# Substitutions in a nanobody designed against TusB

The target was the sulfurtransferase complex subunit TusB from a Nitrospirota bacterium.

Target sequence: MKKTLVIVTKPLSLAPKHLACALFGQADHVALIQDGVYNNPGGRRAMGGVNIETDGWPDNWSALKDDVSARGVEVGCKLIDYSDLVEAIEAHEKIVTI

Starting nanobody sequence: QVQLQESGGGLVQAGDSLRLSCAASGRTLSLKTTGWFRQAPGKEREFVAGINFIKSSTHYADFVKGRFTISRDNVKNTVYLQMNSLKPEDTAVYYCAALDRSTRRFRAEDFHYWGQGTQVTVSS

The predicted pose of the binder on its target:
């Protein structure tokens, strides 16, 4: 089974719920970069019933720390640097960028 | 500050199963690797199983031979070790450990955060 990394580069307007659910529900990891750091997965049903008792962020999401810092946003996911992003790209067989 | 707490240990018979849990609390967003280690009396602490969060990969010591499975709950900040077909030689204190980077080598000296350990005893 191919391990899938989803890289999100843009703020996603709400796509139809079933499309968002299918994409993120199949991802082994989700990395937010560039304007993708504006996305908040809390409360999104596309993530397979994510519990949002605190920040609502699943453990398989991360955001590039330089992009978060440059935009002054708050995220509830793991922060990564460029070397982490390269390791993610190398470790996953399928890369989907949106 | 990160705190790790293991649970699920106990006394079982050979052939039984146990599931260990490692719950993380505190500044957990920096953690990128979680590993299970064990230490039997008179022995050095040894690697059992590990998971790299960013790389989406799992790793096992050779002695596991498919008997143990590491997994995580993406929502609960909890990592599990499912231990099946337990043998008396699996008797040890099992430790959860975490690291703020990915690694290919699961050496105890490289891990920054440690739980207190949970005793697993397998009798014949």
């Amino acid at each position: 089974m191919k391990k899938t990394l989803v890289i999100v580069t843009k703020p996603l307007s709400l796509a139809p719920k079933h499309l968002a659910c299918a994409l993120f529900g199949q991802a082994d990891h989700v990395a937010l970069i560039q304007d993708g750091v504006y996305n908040n997965p809390g409360g999104r049903r596309a993530m397979g019933g994510v519990n949002i008792e605190t920040d609502g962020w699943p453990d398989n999401w991360s955001a590039l720390k330089d992009d978060v810092s440059a935009r002054g946003v708050e995220v509830g996911c793991k922060l990564i640097d460029y070397s982490d992003l390269v390791e993610a790209i190398e470790a996953h067989e399928k890369i989907v960028t949106i | 500050q990160v705190q790790l707490q293991e649970s699920g240990g106990g006394l079982v018979q050979a052939g039984d199963s146990l599931r260990l849990s490692c719950a993380a609390s505190g500044r957990t967003l920096s953690l990128k690797t979680t590993g299970w280690f064990r230490q039997a009396p008179g022995k050095e602490r040894e690697f059992v199983a590990g998971i790299n969060f960013i790389k989406s990969s799992t790793h096992y010591a050779d002695f596991v031979k498919g008997r143990f499975t590491i997994s995580r709950d993406n929502v609960k900040n909890t990592v599990y070790l499912q231990m099946n077909s337990l043998k008396p030689e699996d008797t040890a204190v099992y430790y959860c450990a975490a690291l703020d980077r990915s690694t290919r080598r699961f050496r105890a000296e490289d891990f920054h955060y440690w739980g207190q350990g949970t005793q697993v005893t397998v009798s014949s």

No binding measurements enter this account; every structure and every outcome is a computed prediction.

## Round 1: F53Y

F53Y added a hydroxyl to the binder's Phe53, a CDR2 residue that rested against target Lys78. The predicted effect on binding was a severe impairment. The variant could not be placed reliably on the target, suggesting that the site had no room, or no hydrogen-bond partner, for a polar tip on the ring.

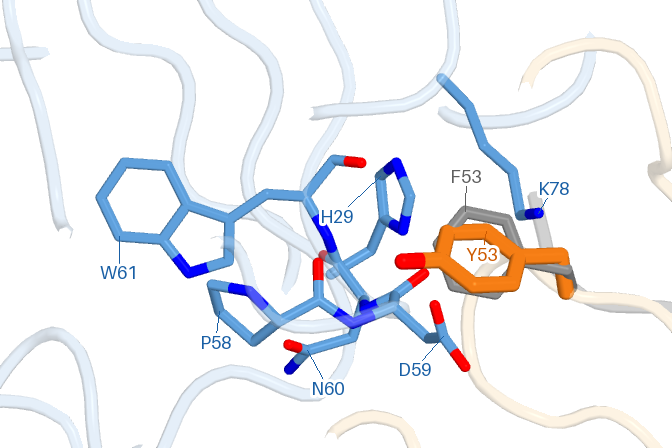
F53Y laid onto the earlier pose, with the old side chain gray, the new one orange and target residues, including His29, Trp61 and Lys78, blue. The close-ups each come from a single predicted structure, whose polar contacts are dashed; the text counts only contacts that most of the models share.

## Round 2: F53E

F53E exchanged the same binder ring, which touched target Lys78, for an acidic side chain. With it, the binder was predicted to hold the target far less avidly than the starting design did. No dependable binding mode emerged. Although glutamate can pair with lysine, a charge was apparently no substitute for aromatic packing.

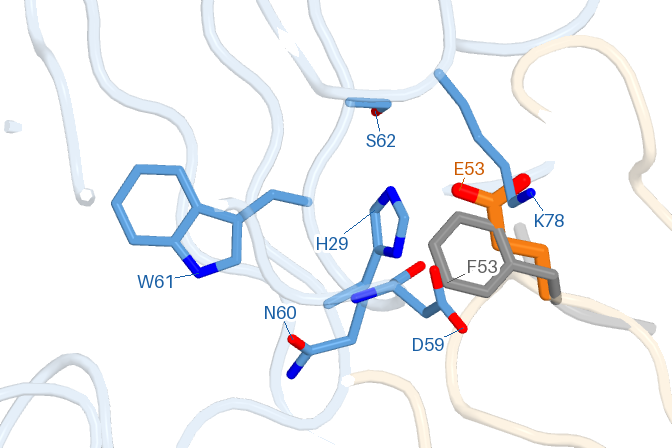
F53E laid onto the earlier pose, near target His29, Asp59, Trp61 and Lys78.

## Round 3: S57D

S57D placed a carboxylate in CDR2, where the binder's Ser57 only grazed target Lys3. The substitution was expected to lower affinity sharply. The modelled complex became uncertain, and so faint an original contact offered little explanation. One possibility was that the new charge lost water without gaining a well-placed partner.

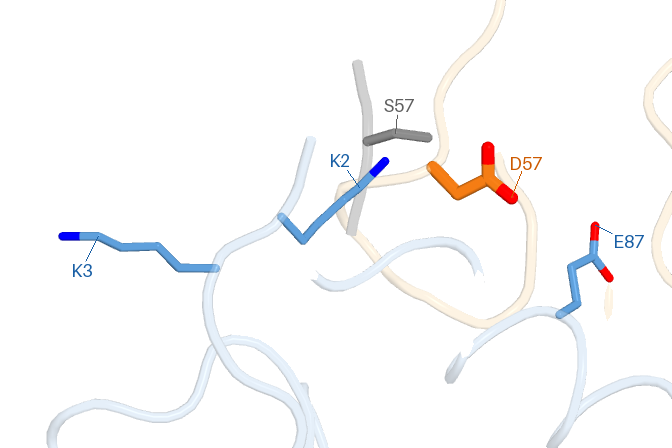
S57D with target Lys2, Lys3 and Glu87.

## Round 4: S102H

S102H introduced an imidazole ring at the binder's Ser102, a CDR3 residue in marginal contact with target Glu87. Set against the starting design, the variant's computed affinity came out far behind. It had no well-defined position on the target, perhaps because the ring needed more room than the site allowed.

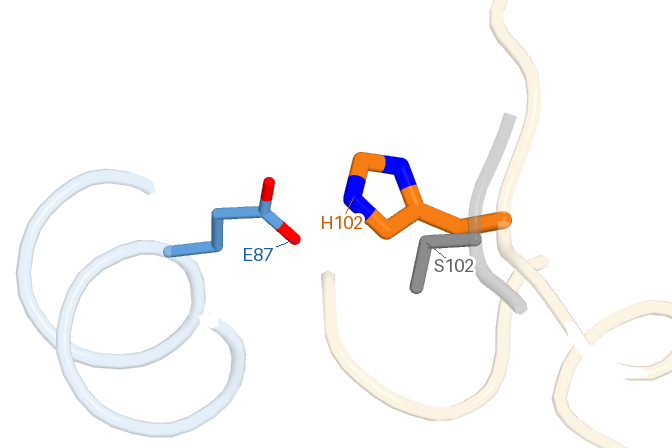
S102H beside target Glu87.

## Round 5: F53I

F53I replaced the binder's ring against target Lys78 with a branched aliphatic side chain. Carrying it, the binder was greatly impaired in predicted binding relative to the starting design, and no trustworthy complex formed. Hydrophobicity alone thus seemed insufficient: isoleucine lacks both the reach and the flat face of phenylalanine.

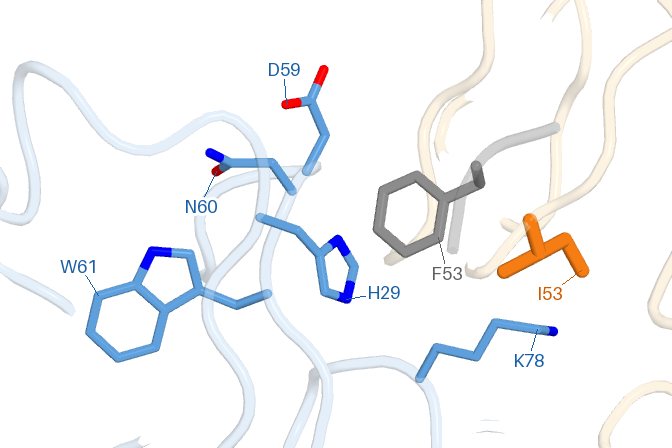
F53I among target His29, Asn60, Trp61 and Lys78.

## Round 6: S56N

S56N enlarged the binder's Ser56 in CDR2. This serine hydrogen-bonded to the backbone of target Asp28, both bonded to and lay against target His92, and used its own backbone to bond to target Lys3. Once asparagine was introduced, the modelled interaction weakened drastically, leaving no reliable arrangement of the two proteins. The longer amide probably could not reproduce the hydroxyl's close-range bonds. The starting design remained the best so far.

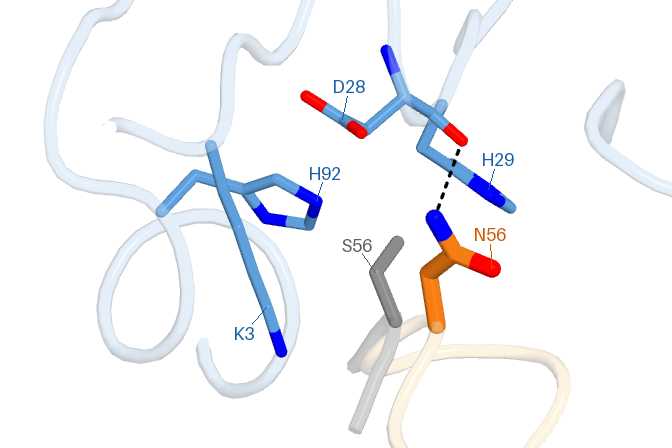
S56N with target Lys3, Asp28, His29 and His92.

## Round 7: L29Q

L29Q put an amide at the binder's Leu29 in CDR1, which had leaned on target Gly76 and Cys77. The predicted effect on binding was a large improvement, and the variant became the best design so far.

Gln29 kept both contacts and added hydrogen bonds to the backbone of target Val75 and Cys77. It also packed against target Leu79 and paired with it backbone to backbone. Elsewhere, binder Ile54 gained a backbone bond to target His29 and contact with target Glu87, while binder Ser56 lost its bond to target Lys3. The likely lesson was that an exposed stretch of main chain offers polar groups that glutamine can satisfy and leucine can only cover.

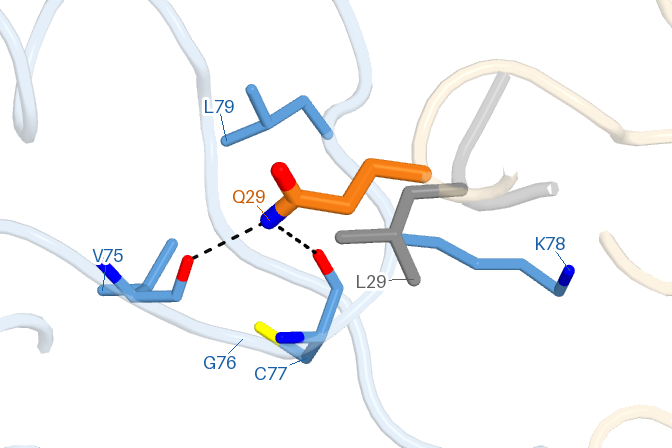
L29Q alongside the target segment from Val75 to Leu79.

## Round 8: I54H

I54H, made on the L29Q design, altered a binder CDR2 residue that packed against target Asp84, Glu87 and Ala88 and made a backbone hydrogen bond to target His29. With histidine there, the binder was predicted to bind much less avidly, and its placement became unclear. Despite the nearby acids, this helical surface seemed to prefer an aliphatic partner for its alanine and the carbon stems of its charged side chains.

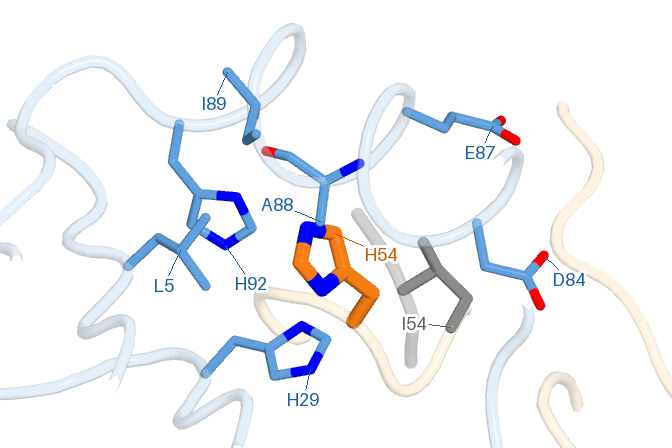
I54H laid onto the earlier pose, near target His29, Asp84, Glu87 and Ala88.

## Round 9: L31Y

L31Y installed an aromatic ring at the binder's Leu31 in CDR1, whose backbone hydrogen-bonded to target Lys78. The substitution was expected to leave affinity about level with that of the L29Q design, and it was not carried forward.

Tyr31 kept the bond, which did not involve the side chain. Binder Thr28 gained a backbone bond to target Lys78, and the bond to target His29 passed from binder Ile54 to Phe53. Binder Lys55, however, lost its packing and salt bridge with target Glu87. These shifts may have cancelled out.

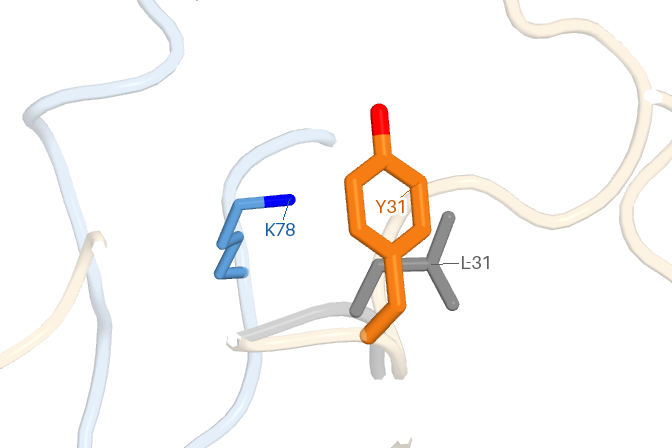
L31Y beside target Lys78.

## Round 10: K55R

K55R exchanged one positive residue for another in CDR2. The binder's Lys55 lay against target Glu87 and Ala91, formed a salt bridge with that glutamate, and bonded through its backbone to target Lys3. Set against the L29Q design, the variant's predicted affinity came out ahead, making L29Q+K55R the best design so far.

Arg55 had the same partners as the lysine. Binder Gln29 no longer packed against target Gly76, and binder Arg72 lost a hydrogen bond to the backbone of target Asp28. The contacts therefore did not explain the gain, although the broad guanidinium group may have paired with the carboxylate in better geometry.

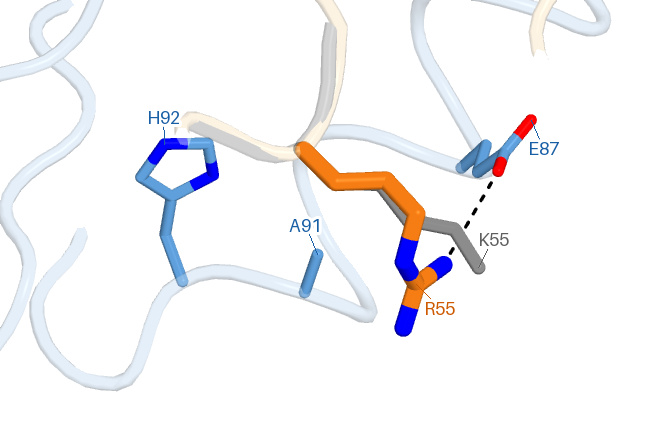
K55R with target Glu87, Ala91 and His92.

## Round 11: S56R

S56R put a long, charged side chain at the binder's Ser56, which bridged target His92 and the backbone of target Asp28. Carrying it, the binder was severely impaired in computed binding relative to L29Q+K55R. No credible docked structure resulted. Like asparagine, arginine was probably too large for a site fitted to a hydroxyl.

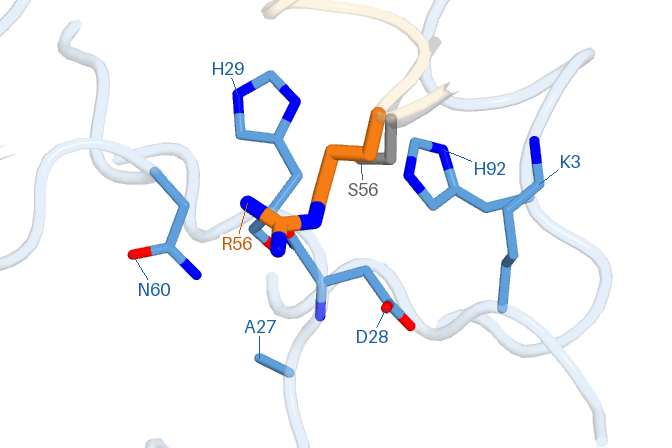
S56R laid onto the earlier pose, near target Lys3, Asp28, His29 and His92.

## Round 12: S102T

S102T added a methyl group to the binder's Ser102, which in the best design so far hydrogen-bonded to target Glu87. Once it was introduced, the predicted interaction weakened.

Thr102 lost the bond and merely brushed target Asp84 and Glu87, while binder Phe53 lost its packing against target His29, Asn60 and Trp61. A new salt bridge from binder Arg104 to target Glu87 apparently did not compensate, nor did new backbone bonds from binder Phe53 and Ser56. The branch may have turned the hydroxyl away and nudged the binder from its seat.

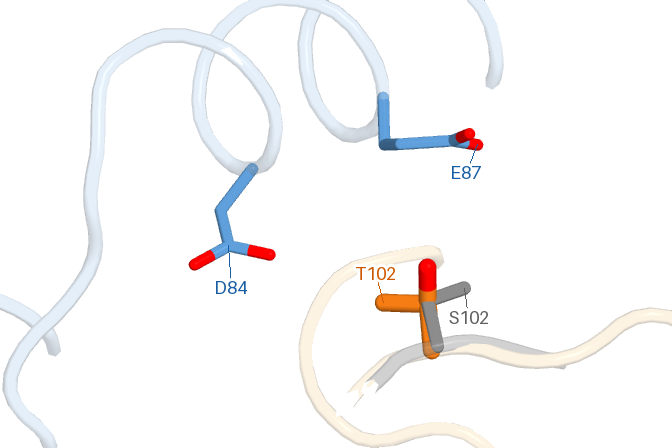
S102T with target Asp84 and Glu87.

## Round 13: S56G

S56G removed the side chain of the binder's Ser56, the partner of target Asp28 and His92. The predicted result was a large impairment of binding.

Gly56 lost both partners and only skimmed target Lys3. Although binder Thr28 gained a backbone bond, binder Lys32, Phe53 and Ile54 lost contacts with target Asp84, Trp61 and His29, respectively. Together with the larger replacements, this suggested that small size was not enough and that the hydroxyl itself mattered.

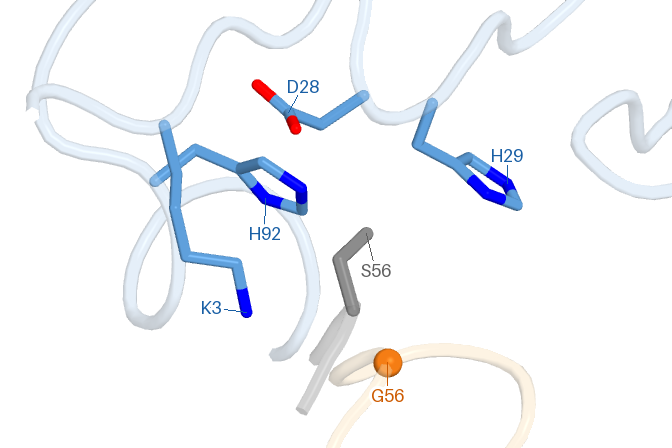
S56G with target Lys3, Asp28, His29 and His92.

## Round 14: N52A

N52A trimmed the binder's Asn52, a CDR2 residue with no persistent target contact. With alanine there, the binder was predicted to bind less avidly than the best design so far.

Ala52 made no lasting contact either, but its neighbours changed: Phe53 lost its packing against target Trp61, and Ile54 its bond to target His29. Binder Gln29 also stopped packing against target Cys77, while binder Thr28 and Ser102 gained contacts. The effect was presumably indirect, with asparagine helping to hold the loop in shape.

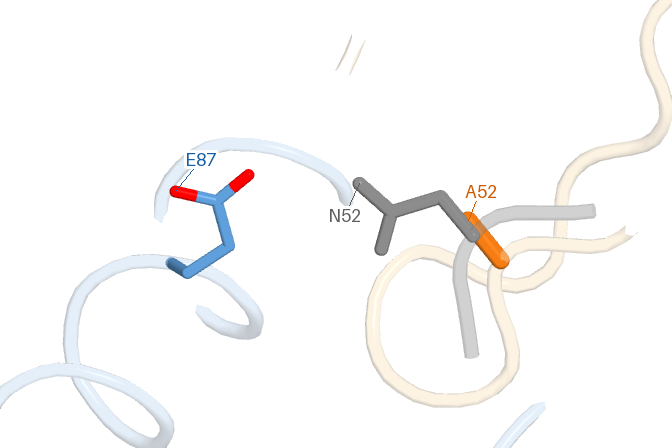
N52A shown with target Glu87.

## Round 15: S102N

S102N placed an amide where the binder's Ser102 hydrogen-bonded to target Glu87. The substitution was expected to lower affinity for the target.

Locally, Asn102 looked well connected, bonding to target Asp84 and Glu87 and resting on the latter. Binder Ile54 and Ser56 gained contacts too. As with threonine, however, binder Phe53 lost its packing against target His29, Asn60 and Trp61. Accommodating a larger residue may have cost more across the interface than the added bonds returned.

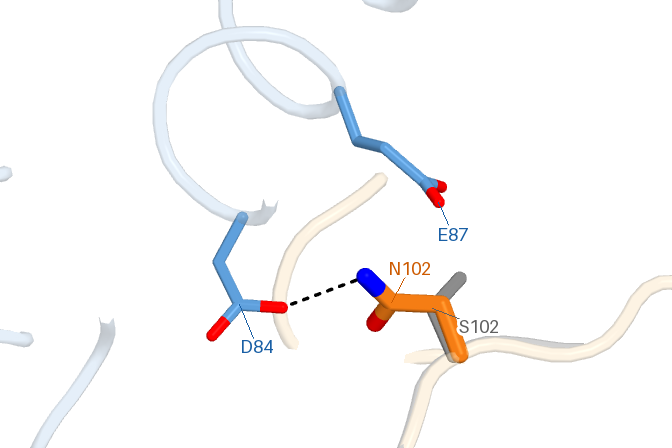
S102N with target Asp84 and Glu87.

## Round 16: F53E

F53E was now made on L29Q+K55R, in which the binder's Phe53 nestled against target His29, Asn60, Trp61, Ser62 and Lys78. The variant's computed affinity came out far behind that of the best design so far, and its bound position was unresolved. As in round 2, a carboxylate probably could not replace the ring's broad nonpolar surface.

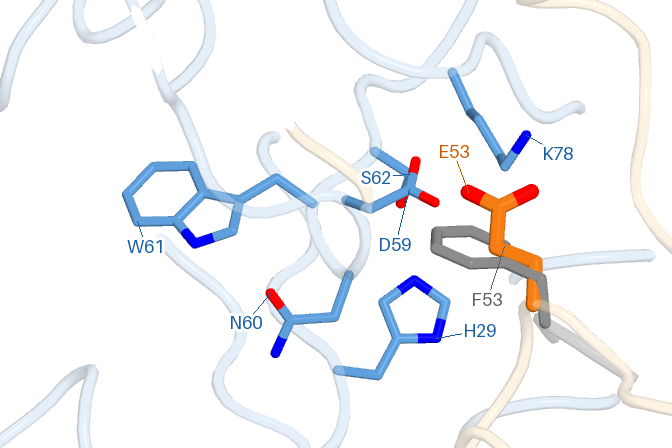
F53E laid onto the earlier pose, near target His29, Asn60, Trp61, Ser62 and Lys78.

## Round 17: S102H

S102H was also made on L29Q+K55R, replacing the binder serine that bonded to target Glu87. Carrying it, the binder was heavily impaired in predicted binding and adopted no convincing orientation on the target. Histidine was the bulkiest replacement tried here and fared worst, consistent with a limit on space.

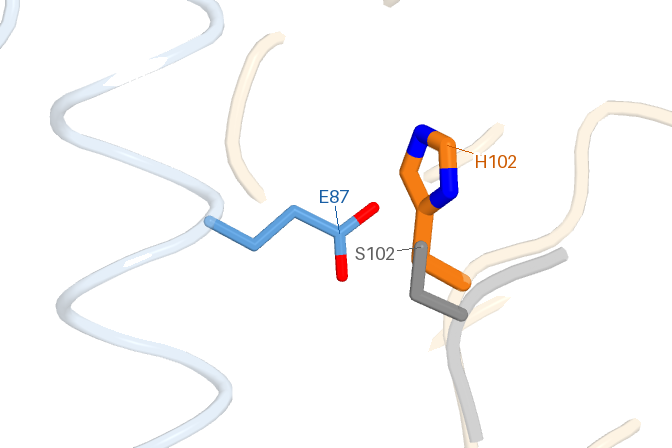
S102H laid onto the earlier pose, beside target Glu87.

## Round 18: I54F

I54F brought a phenyl ring to the binder's Ile54, which sat against target Asp84, Glu87 and Ala88 and bonded through its backbone to target His29. Once it was introduced, the modelled interaction weakened greatly, and no reliable complex was found. Since polar and nonpolar rings had both fared badly, shape seemed a likelier cause than polarity.

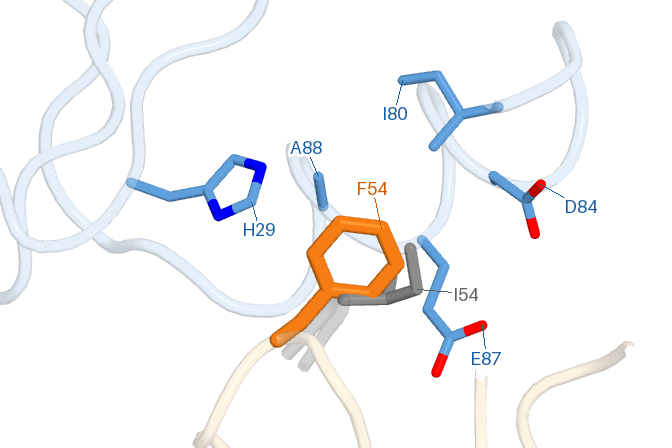
I54F among target His29, Ile80, Asp84, Glu87 and Ala88.

## Round 19: L31I

L31I moved the side-chain branch of the binder's Leu31, whose backbone bonded to target Lys78. The prediction was essentially no change in binding, and the substitution was not kept.

Ile31 preserved the backbone bond, as tyrosine had, which probably accounted for the tolerance. Binder Gln29 regained contact with target Gly76, while binder Phe53 lost its packing against target His29, Asn60 and Trp61. Because that loss brought no evident penalty here, it was unlikely to be the whole explanation for rounds 12 and 15.

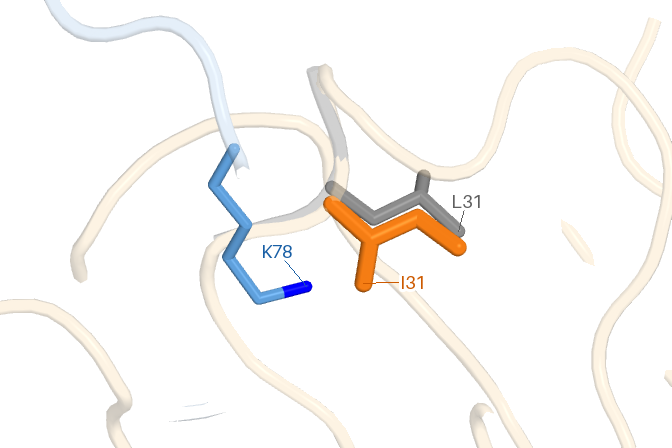
L31I beside target Lys78.

## The final design

The best design overall was L29Q+K55R, which was predicted to bind far better than the starting nanobody and had a confidently modelled interface.

Final sequence: QVQLQESGGGLVQAGDSLRLSCAASGRTQSLKTTGWFRQAPGKEREFVAGINFIRSSTHYADFVKGRFTISRDNVKNTVYLQMNSLKPEDTAVYYCAALDRSTRRFRAEDFHYWGQGTQVTVSS

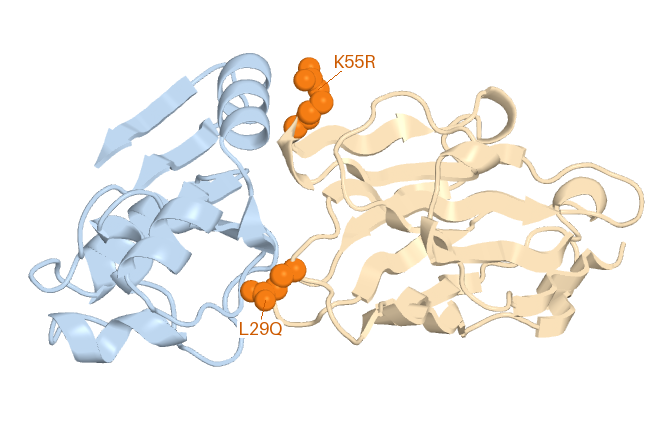
The final complex, with the target pale blue, the binder pale orange and the substituted side chains Gln29 and Arg55 as orange spheres.

## What TusB wants from a binder

In CDR1, the predictions favored hydrogen bonding along the target segment from Val75 to Leu79. Glutamine at binder position 29 reached that backbone with its amide and gave the largest predicted gain. Position 31 contributed through its own backbone and accepted leucine, isoleucine or tyrosine.

In CDR2, they favored phenylalanine at 53 against the target patch around His29, Trp61 and Lys78, and isoleucine at 54 against the target helix. Arginine was preferred to lysine at 55, opposite target Glu87, and serine at 56 linked target Asp28 and His92. Binder Asn52 appeared worth keeping despite its lack of steady contact. In CDR3, a small serine at 102 best suited target Glu87.

Binder Lys32 also formed a salt bridge with target Asp84, and framework residues Arg72, Asn74 and Val75 met the target loop containing Gly56, Pro58 and Asp59. None of these binder residues was varied, so their preferences remained untested.

The predictions argued against replacing the binder's Phe53 with a hydroxylated, acidic or aliphatic residue, placing a ring at 54, enlarging or removing the side chain at 56, putting aspartate at 57, and adding bulk at 102, even where it brought extra hydrogen bonding.